Target, an acyl-CoA thioesterase from Coriobacteriia (possibly a single domain of it): MIGCYDIDVRYGETDSMGVVYHGNYALYFEDARTKFLAELGFSYADMERDGLMAPIVELNVSYRTPLRYGDVARVVVYISKLTPVRVTYAYEVYRKGMDVASEKPCATGETTVCCVDASTFQPVSMKRATPALYERYVQAKRDADAQRGAEGSGVSSCGRGERNGVAQS

Starting minibinder, 72 residues: GAAAPRAFARLRLRLLRFLRELSDRLPFSGATSITIRMRFVGNFLILYVTVENGNEKDEYYFLFAPDEDDDS

This is the structural model for those sequences.
């Protein structure tokens, strides 16, 4: 599964020139990741009720061109790495209206999330602790790998299904 | 129970404040990246922040002591 979510840039996320602060891109990743997880039928709140937490253990953002107030951030998200203990999400951020097939993203990044026991804060296997979620992650990664591999490039392959079939009409 | 959400909120606020201050000194250059890694060493939480801007690389470290109690 490759997710594609539009997020409005808010005034409070920008500096005096209307440029989004570097740190606020992580919030766009968080919003996209939360929506991606919801499409799989899960939430971080459900995990917490089950005695699990999903802290981020690594975050990377690479910045190419700025987003500005008034833009809509189009965030593409998919699972790039998966183990029983960790999930790595990859992100590409576009401004709505860009040609994602031919233009480079405004920013890219990754987040790695570790599944832990909420009381001990020690890593636990999702395969053991939340097998239903883990199986959905496995399938989502397989589908993303197949779609990316078939087209030979990342984001241009993901835009076909979700942007053209539902939200644009 | 609820100590983890409070600890996460405090960490989030400190990190966002730091990144905002960094953004004020680090104009958008088209070749900037920020990497944050979190590592537990014993009972301590260490955040490693790497900022790359062109050929320049700056590294920052934040050490967080364990919360005294999470039973509230």
């Amino acid at each position: 599964m490759i997710g594609c979510y539009d997020i409005d840039v808010r005034y409070g996320e920008t500096d005096s020139m209307g440029v989004v602060y570097h740190g606020n891109y992580a919030l766009y990743f968080e919003d996209a990741r939360t929506k991606f997880l919801a499409e799989l039928g899960f939430s971080y709140a459900d995990m917490e009720r089950d005695g699990l937490m999903a802290p981020i253990v690594e975050l990377n953002v690479s910045y190419r061109t700025p987003l500005r107030y008034g833009d809509v951030a189009r965030v593409v998200v998919y699972i790039s790495k998966l183990t029983p203990v960790r999930v790595t999400y990859a992100y590409e951020v576009y401004r709505k209206g860009m040609d994602v097939a031919s233009e480079k993203p405004c920013a890219t990044g990754e987040t790695t999330v570790c599944c832990v026991d909420a009381s001990t804060f020690q890593p636990v296997s999702m395969k053991r602790a939340t097998p239903a979620l883990y199986e959905r992650y496995v399938q989502a990664k397989r589908d993303a790998d197949a779609q990316r591999g078939a087209e030979g490039s990342g984001v241009s392959s993901c835009g076909r299904g979700e942007r053209n079939g539902v939200a644009q009409s | 129970g609820a100590a983890a959400p409070r600890a996460f909120a405090r960490l989030r606020l400190r990190l966002l404040r730091f990144l905002r201050e960094l953004s004020d000194r680090l104009p958008f250059s088209g070749a900037t990246s920020i990497t944050i890694r979190m590592r537990f060493v014993g009972n301590f939480l260490i955040l490693y922040v790497t900022v790359e801007n062109g050929n320049e690389k700056d590294e920052y470290y934040f050490l967080f002591a364990p919360d005294e109690d999470d039973d509230s």

The site combined an exposed strand edge of the target, V57 to Y63, with a helical patch around Y21, H22 and G23, and loops bearing M53 and F121. The binder paired its first strand with that edge through backbone hydrogen bonds and laid its first helix alongside. All structures and effects on binding described here were computed, not measured, and are at best plausible estimates.

Each mutant was made from the best design so far, called the reference, and compared with it.

## Mutant 1: L26F

L26, in the binder's loop between helix and strand, only grazed target H22. The L26F variant showed essentially unchanged predicted binding. The phenylalanine found no lasting partner, so its extra surface probably went unused, although binder M38 gained a contact with target I56. The starting design remained the reference.

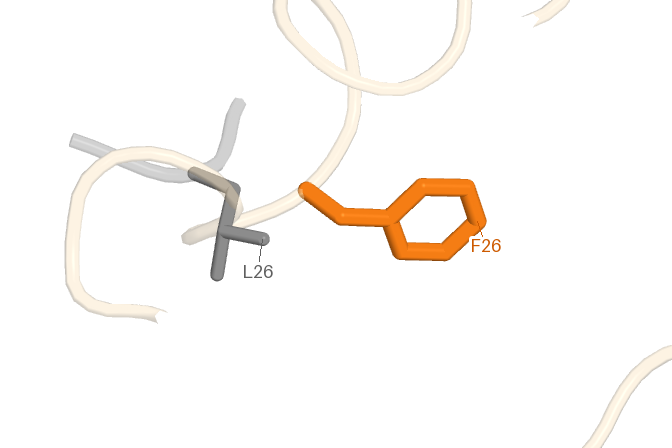
L26F, with the old binder laid onto the new pose and the old side chain in gray, the new in orange; target residues, blue in the close-ups, are too distant to appear here. Throughout, dashed lines are the polar contacts of just the one model drawn; the text counts only contacts that most of the models share.

## Mutant 2: D24L

D24, on the binder's helix, brushed against target Y21. The modelled interaction of the D24L variant kept about the strength of the reference. Leucine packed against the tyrosine, but a hydrophobic contact at the rim may have buried too little to matter. It was not retained.

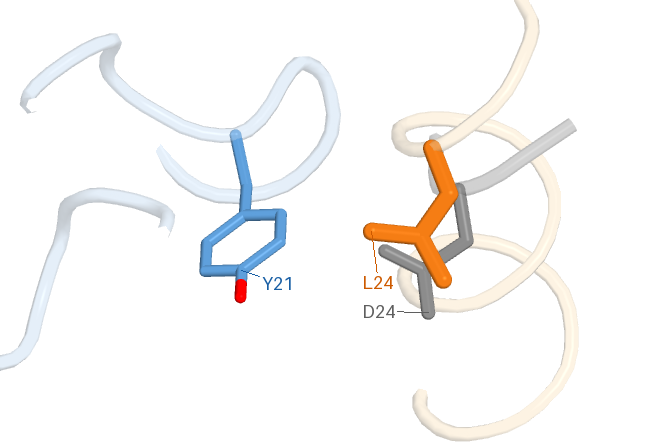
D24L beside target Y21.

## Mutant 3: R12M

R12, midway along the binder's helix, formed a salt bridge with target E30. Predicted binding with R12M worsened, and the mutant had no reliable docking arrangement. Methionine is long but uncharged, which suggests that the charge pair had helped to locate the helix. Arginine stayed.

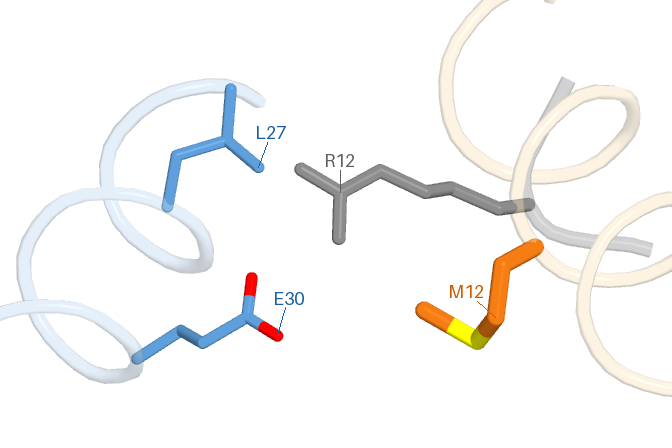
R12M with target L27 and E30.

## Mutant 4: A31V

A31, just before the binder's first strand, made marginal contact with target Y63. The A31V variant showed improved binding in the prediction. Valine packed against both H22 and Y63, its branched side chain probably filling space that alanine had left open. Binder R20 also gained a hydrogen bond to the backbone of target G12, and binder F28 reached target V19. This mutant became the reference.

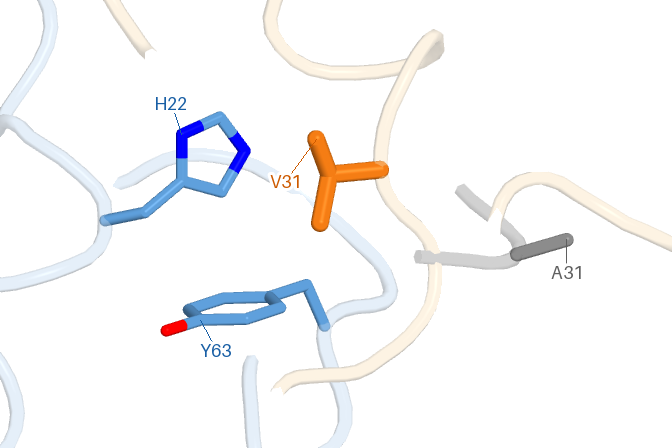
A31V with target H22 and Y63, the old binder superposed on the new pose.

## Mutant 5: L19V

L19 of the binder's helix rested on target G23. The computed interaction of the L19V variant lost strength against the reference. Valine touched H22 and G23, but binder S23 lost its packing on Y21 and its hydrogen bond to the H22 backbone. A shorter, β-branched residue, less suited to a helix, may have unsettled this end of it. Leucine was kept.

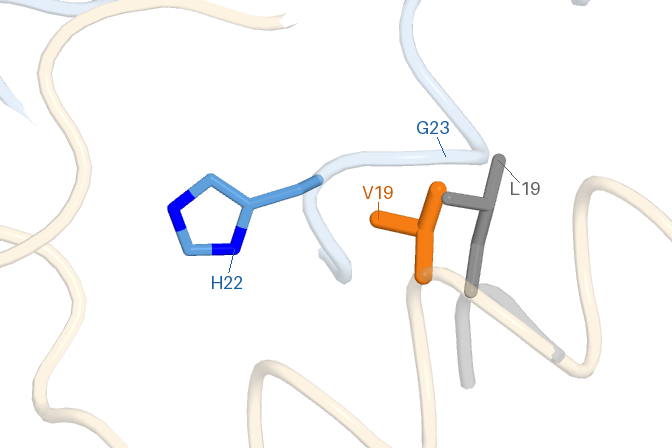
L19V against target H22 and G23.

## Mutant 6: P27V

P27, in the binder's loop, lay at the limit of contact with target H22. Binding with P27V was predicted to worsen. Valine packed on Y21, yet binder I34 lost contact with H22 and binder R37 lost its salt bridge to target E58. Proline's rigidity may have held the loop in a shape that served the adjoining strand, and it was left in place.

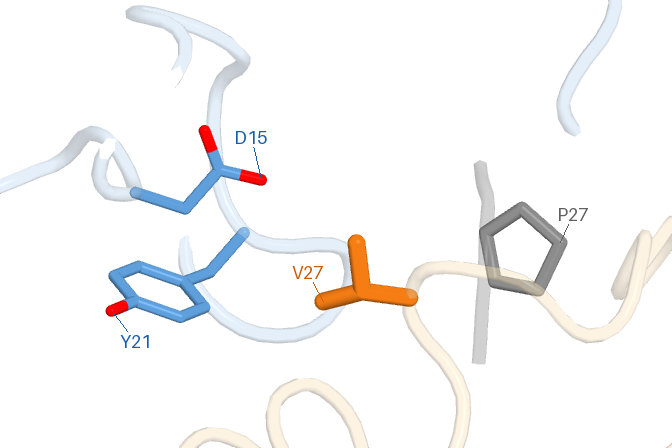
P27V with target D15 and Y21.

## Mutant 7: A4G

A4, near the start of the binder's helix, had no persistent target contact in the reference. The A4G variant showed about the same predicted binding. Glycine grazed target F121 and binder P5 packed on it, while the R20 bond to G12 and the I34 contact with H22 disappeared. The methyl group apparently contributed little in this pose. The reference did not change.

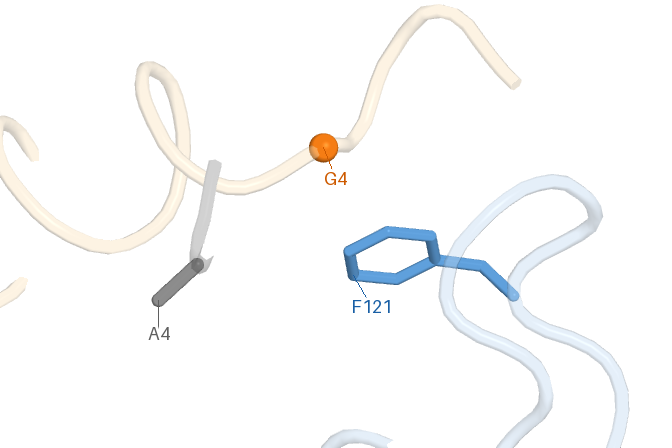
A4G near target F121, with the old binder overlaid on the new pose.

## Mutant 8: F28V and I36N

Binder F28 packed from the loop against target V19, H22, Y25, Y63, T65 and P66, and its backbone hydrogen-bonded to H22. Binder I36, in the strand, both paired with and packed on target L59. The modelled interaction of the double variant lost a great deal of strength, and no dependable pose emerged. Shrinking the ring, placing a polar amide against leucine, or both could have been responsible. The pair was discarded.

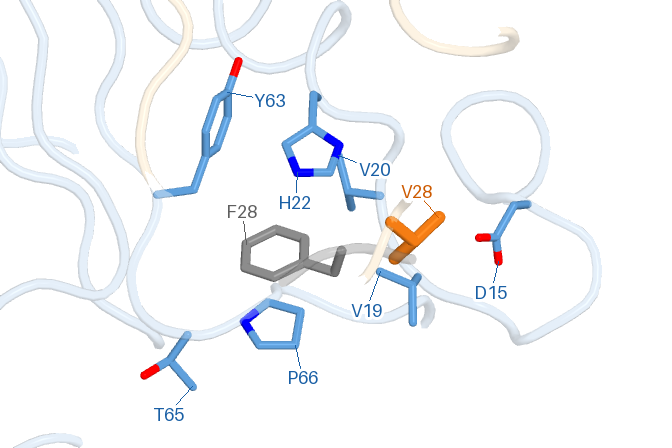
F28V among target D15, V19, V20, H22, Y63, T65 and P66.

## Mutant 9: S23D and F28I

Binder S23, late in the helix, packed on target Y21 and hydrogen-bonded to the side chain and backbone of H22; F28 made the broad contacts just described. Predicted binding with S23D and F28I held. Aspartate preserved serine's contacts and added packing on H22, whereas isoleucine had no stable target contact. The ring was thus dispensable in this combination, which cast some suspicion on I36N in the previous mutant. Neither replacement was adopted here.

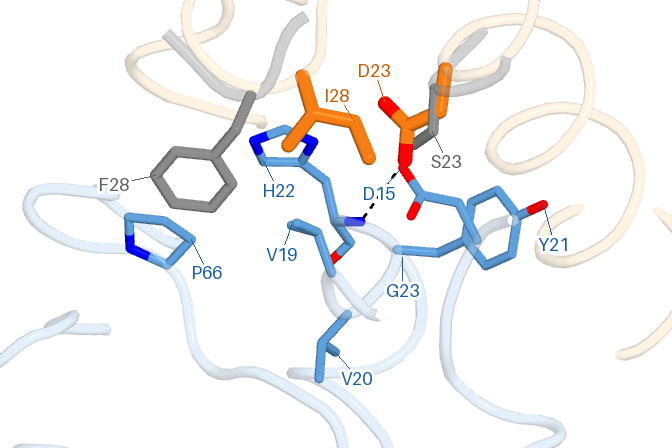
F28I and S23D with target D15, V19, V20, Y21, H22, G23 and P66.

## Mutant 10: T35G

T35, in the binder's strand, hydrogen-bonded to target N60. The T35G variant showed reduced computed binding. Glycine merely skimmed L59 and N60. The likely costs were the missing hydroxyl and a more flexible backbone, since threonine favors strands and glycine does not. Threonine remained.

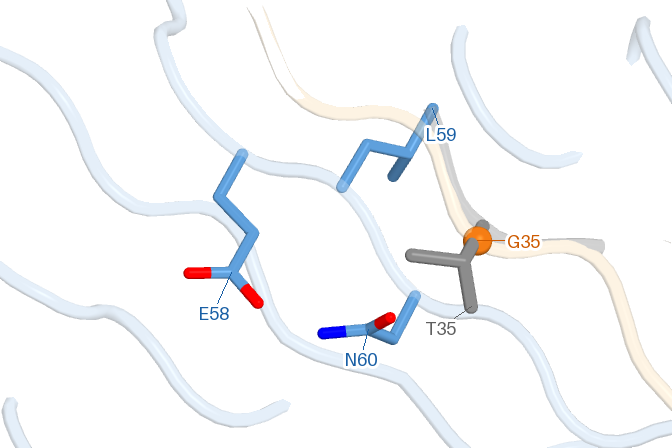
T35G opposite target E58, L59 and N60.

## Mutant 11: R37K

R37, further along the binder's strand, packed on target E58 and formed a salt bridge with it. The R37K variant was predicted to keep the strength of the reference interaction. Lysine retained the packing without the bridge, and the R20 bond to G12 was also lost. A long, positive side chain seemed sufficient here. The reference stood.

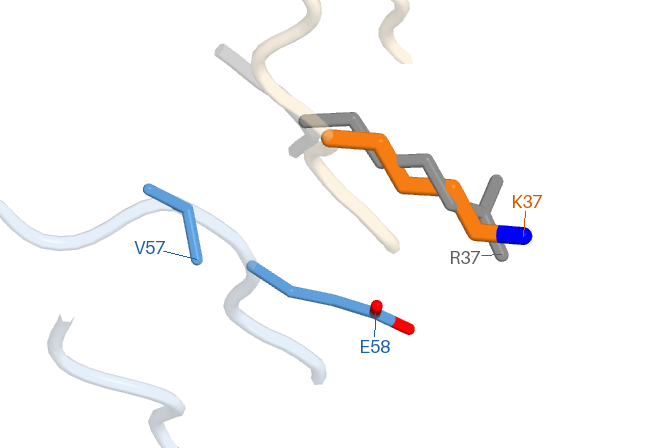
R37K with target V57 and E58.

## Mutant 12: M38A

M38 of the binder's strand shared a backbone hydrogen bond with target V57. Binding with M38A held in the model. Alanine kept that bond and packed on V57, suggesting that methionine's length was unnecessary. The replacement was not carried forward.

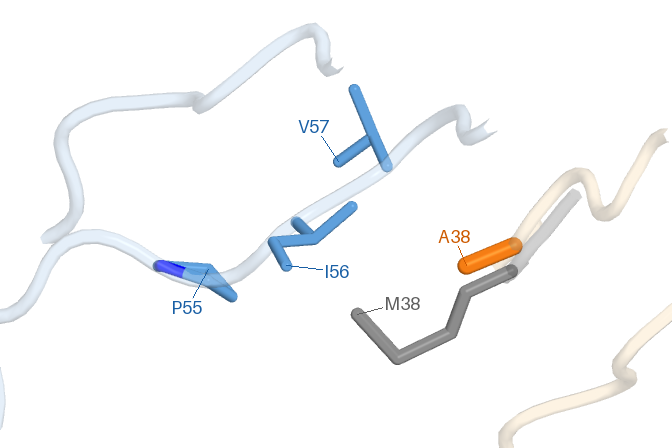
M38A with target P55, I56 and V57.

## Mutant 13: F8Y

F8, on the binder's helix, packed against target M53 and F121. The F8Y variant showed improved predicted binding. Tyrosine packed on P55 and F121 and hydrogen-bonded to the backbone of I56, so the added hydroxyl probably gave the ring a polar anchor. Binder P5 gained contact with F121, while F28 and I34 lost their packing on H22 and R20 its bond to G12. This became the new reference.

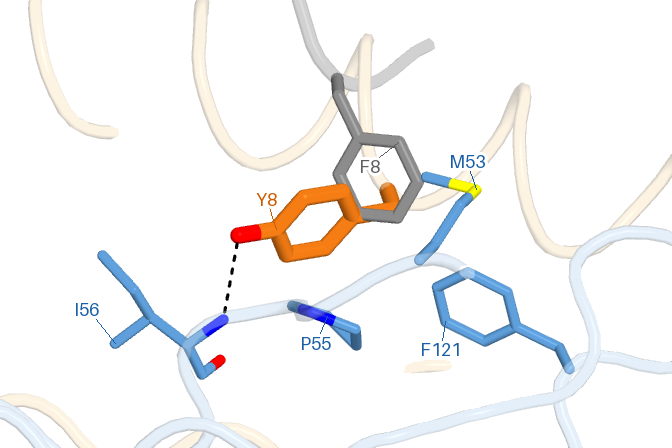
F8Y with target M53, P55, I56 and F121.

## Mutant 14: S23D

S23D was now tested alone, at the binder serine that packed on target Y21 and hydrogen-bonded to H22. The computed interaction lost strength against the reference. Aspartate kept those contacts and packed on H22 too, but binder D24 lost a hydrogen bond to Y21, and F28 lost its backbone bond to H22 and its packing on Y25. The cost seemed to lie in these neighbors, and so might depend on context. Serine was retained.

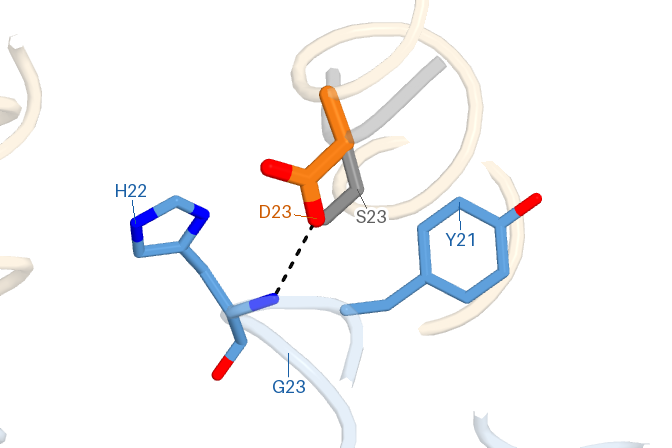
S23D with target Y21, H22 and G23.

## Mutant 15: P5R

P5, early in the binder's helix, packed on target M53 and F121. Binding with P5R was predicted to improve. Arginine touched the same residues, while binder G1 gained a backbone hydrogen bond with target T120 and R20 replaced D24 in bonding to Y21. The side-chain contacts did not explain the gain, though removing proline may have freed the N-terminus to reach the target. The mutant took over as reference.

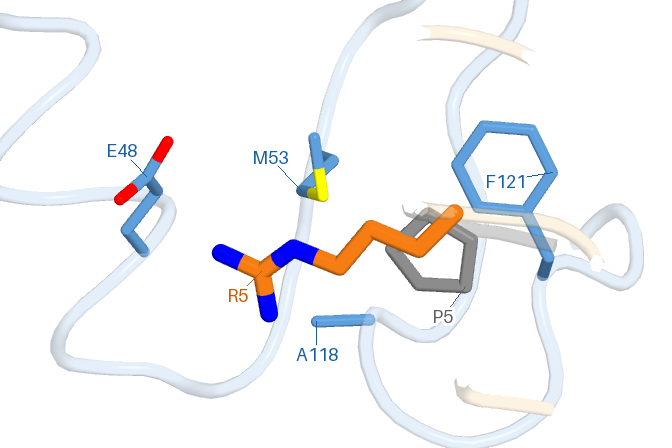
P5R with target E48, M53, A118 and F121.

## Mutant 16: S23D and M38P

Binder S23 still engaged target Y21 and H22, and binder M38 paired with and packed on target V57. The double variant showed improved modelled binding, and the pose shifted. Aspartate made the same contacts as in earlier mutants. Proline, which has no backbone NH, gave up the bond to V57 but kept the packing. Binder A4 reached target S119 and Y8 gained M53 and A54, while R5 left M53 and F121 and G1 lost its bond to T120.

Because S23D alone had fared worse on an earlier reference, proline or the combination may have driven the gain, but M38P was never tested separately. Both entered the reference.

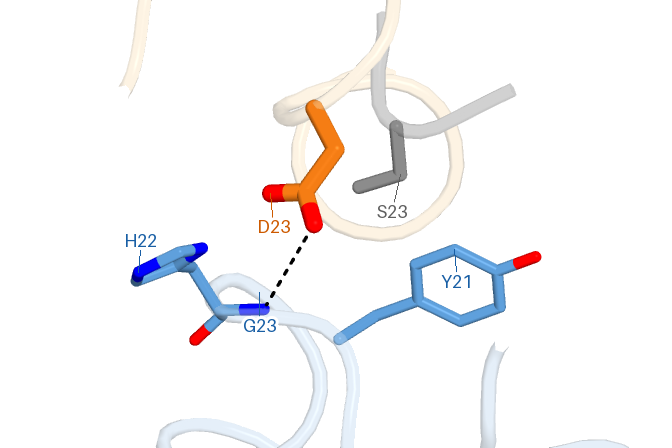
S23D alongside target Y21, H22 and G23.

## Mutant 17: L16H and I34M

L16 of the binder's helix packed on target L27. Binder I34 hydrogen-bonded through its backbone to target N60 and V61 and packed on Y63. The predicted interaction of the double variant kept roughly the strength of the reference. Histidine still rested on L27; methionine retained the V61 bond and packed there instead of on Y63, losing the N60 bond. Preserved pairing and packing probably explained the tolerance. Neither was kept.

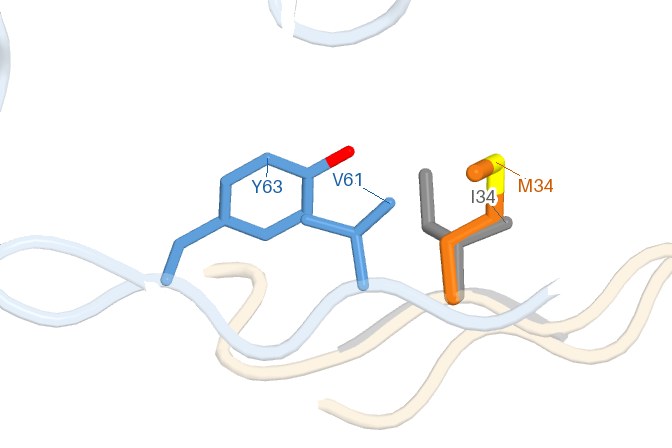
I34M with target V61 and Y63.

## What the target favored

The best design was mutant 16, carrying P5R, F8Y, S23D, A31V and M38P, with a confidently modelled interface and far better predicted binding than the start.

Its sequence: GAAARRAYARLRLRLLRFLRELDDRLPFSGVTSITIRPRFVGNFLILYVTVENGNEKDEYYFLFAPDEDDDS

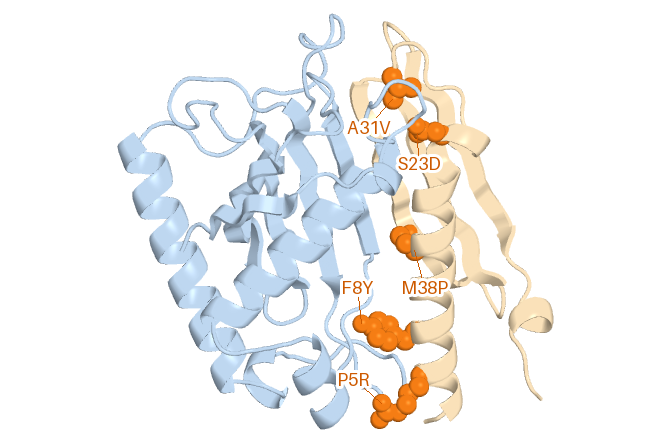
The final complex, target in pale blue and binder in pale orange, with side chains that differ from the start as orange spheres.

The predictions favored a binder strand paired with the target's edge through T32, I34 and I36, with threonine at 35 to meet N60 and a long, positive residue at 37 facing E58. On the helix they favored tyrosine at 8, which finally packed on M53, A54, P55 and F121 and hydrogen-bonded to E48. They also favored arginine at 12, whose partner changed from E30 to E48, and leucine at 19 over G23, A26 and L59. The loop did best with proline at 27 and valine at 31.

Some preferences depended on context: V31 and R5 helped when introduced but were not among the final contacts, and D23, bonded to H22, was favored only alongside P38. The predictions argued against removing the charge at 12, putting valine at 19 or 27, placing glycine at 35, or combining a smaller residue at 28 with a polar one at 36. Added hydrophobic bulk at 24 or 26 brought no predicted benefit.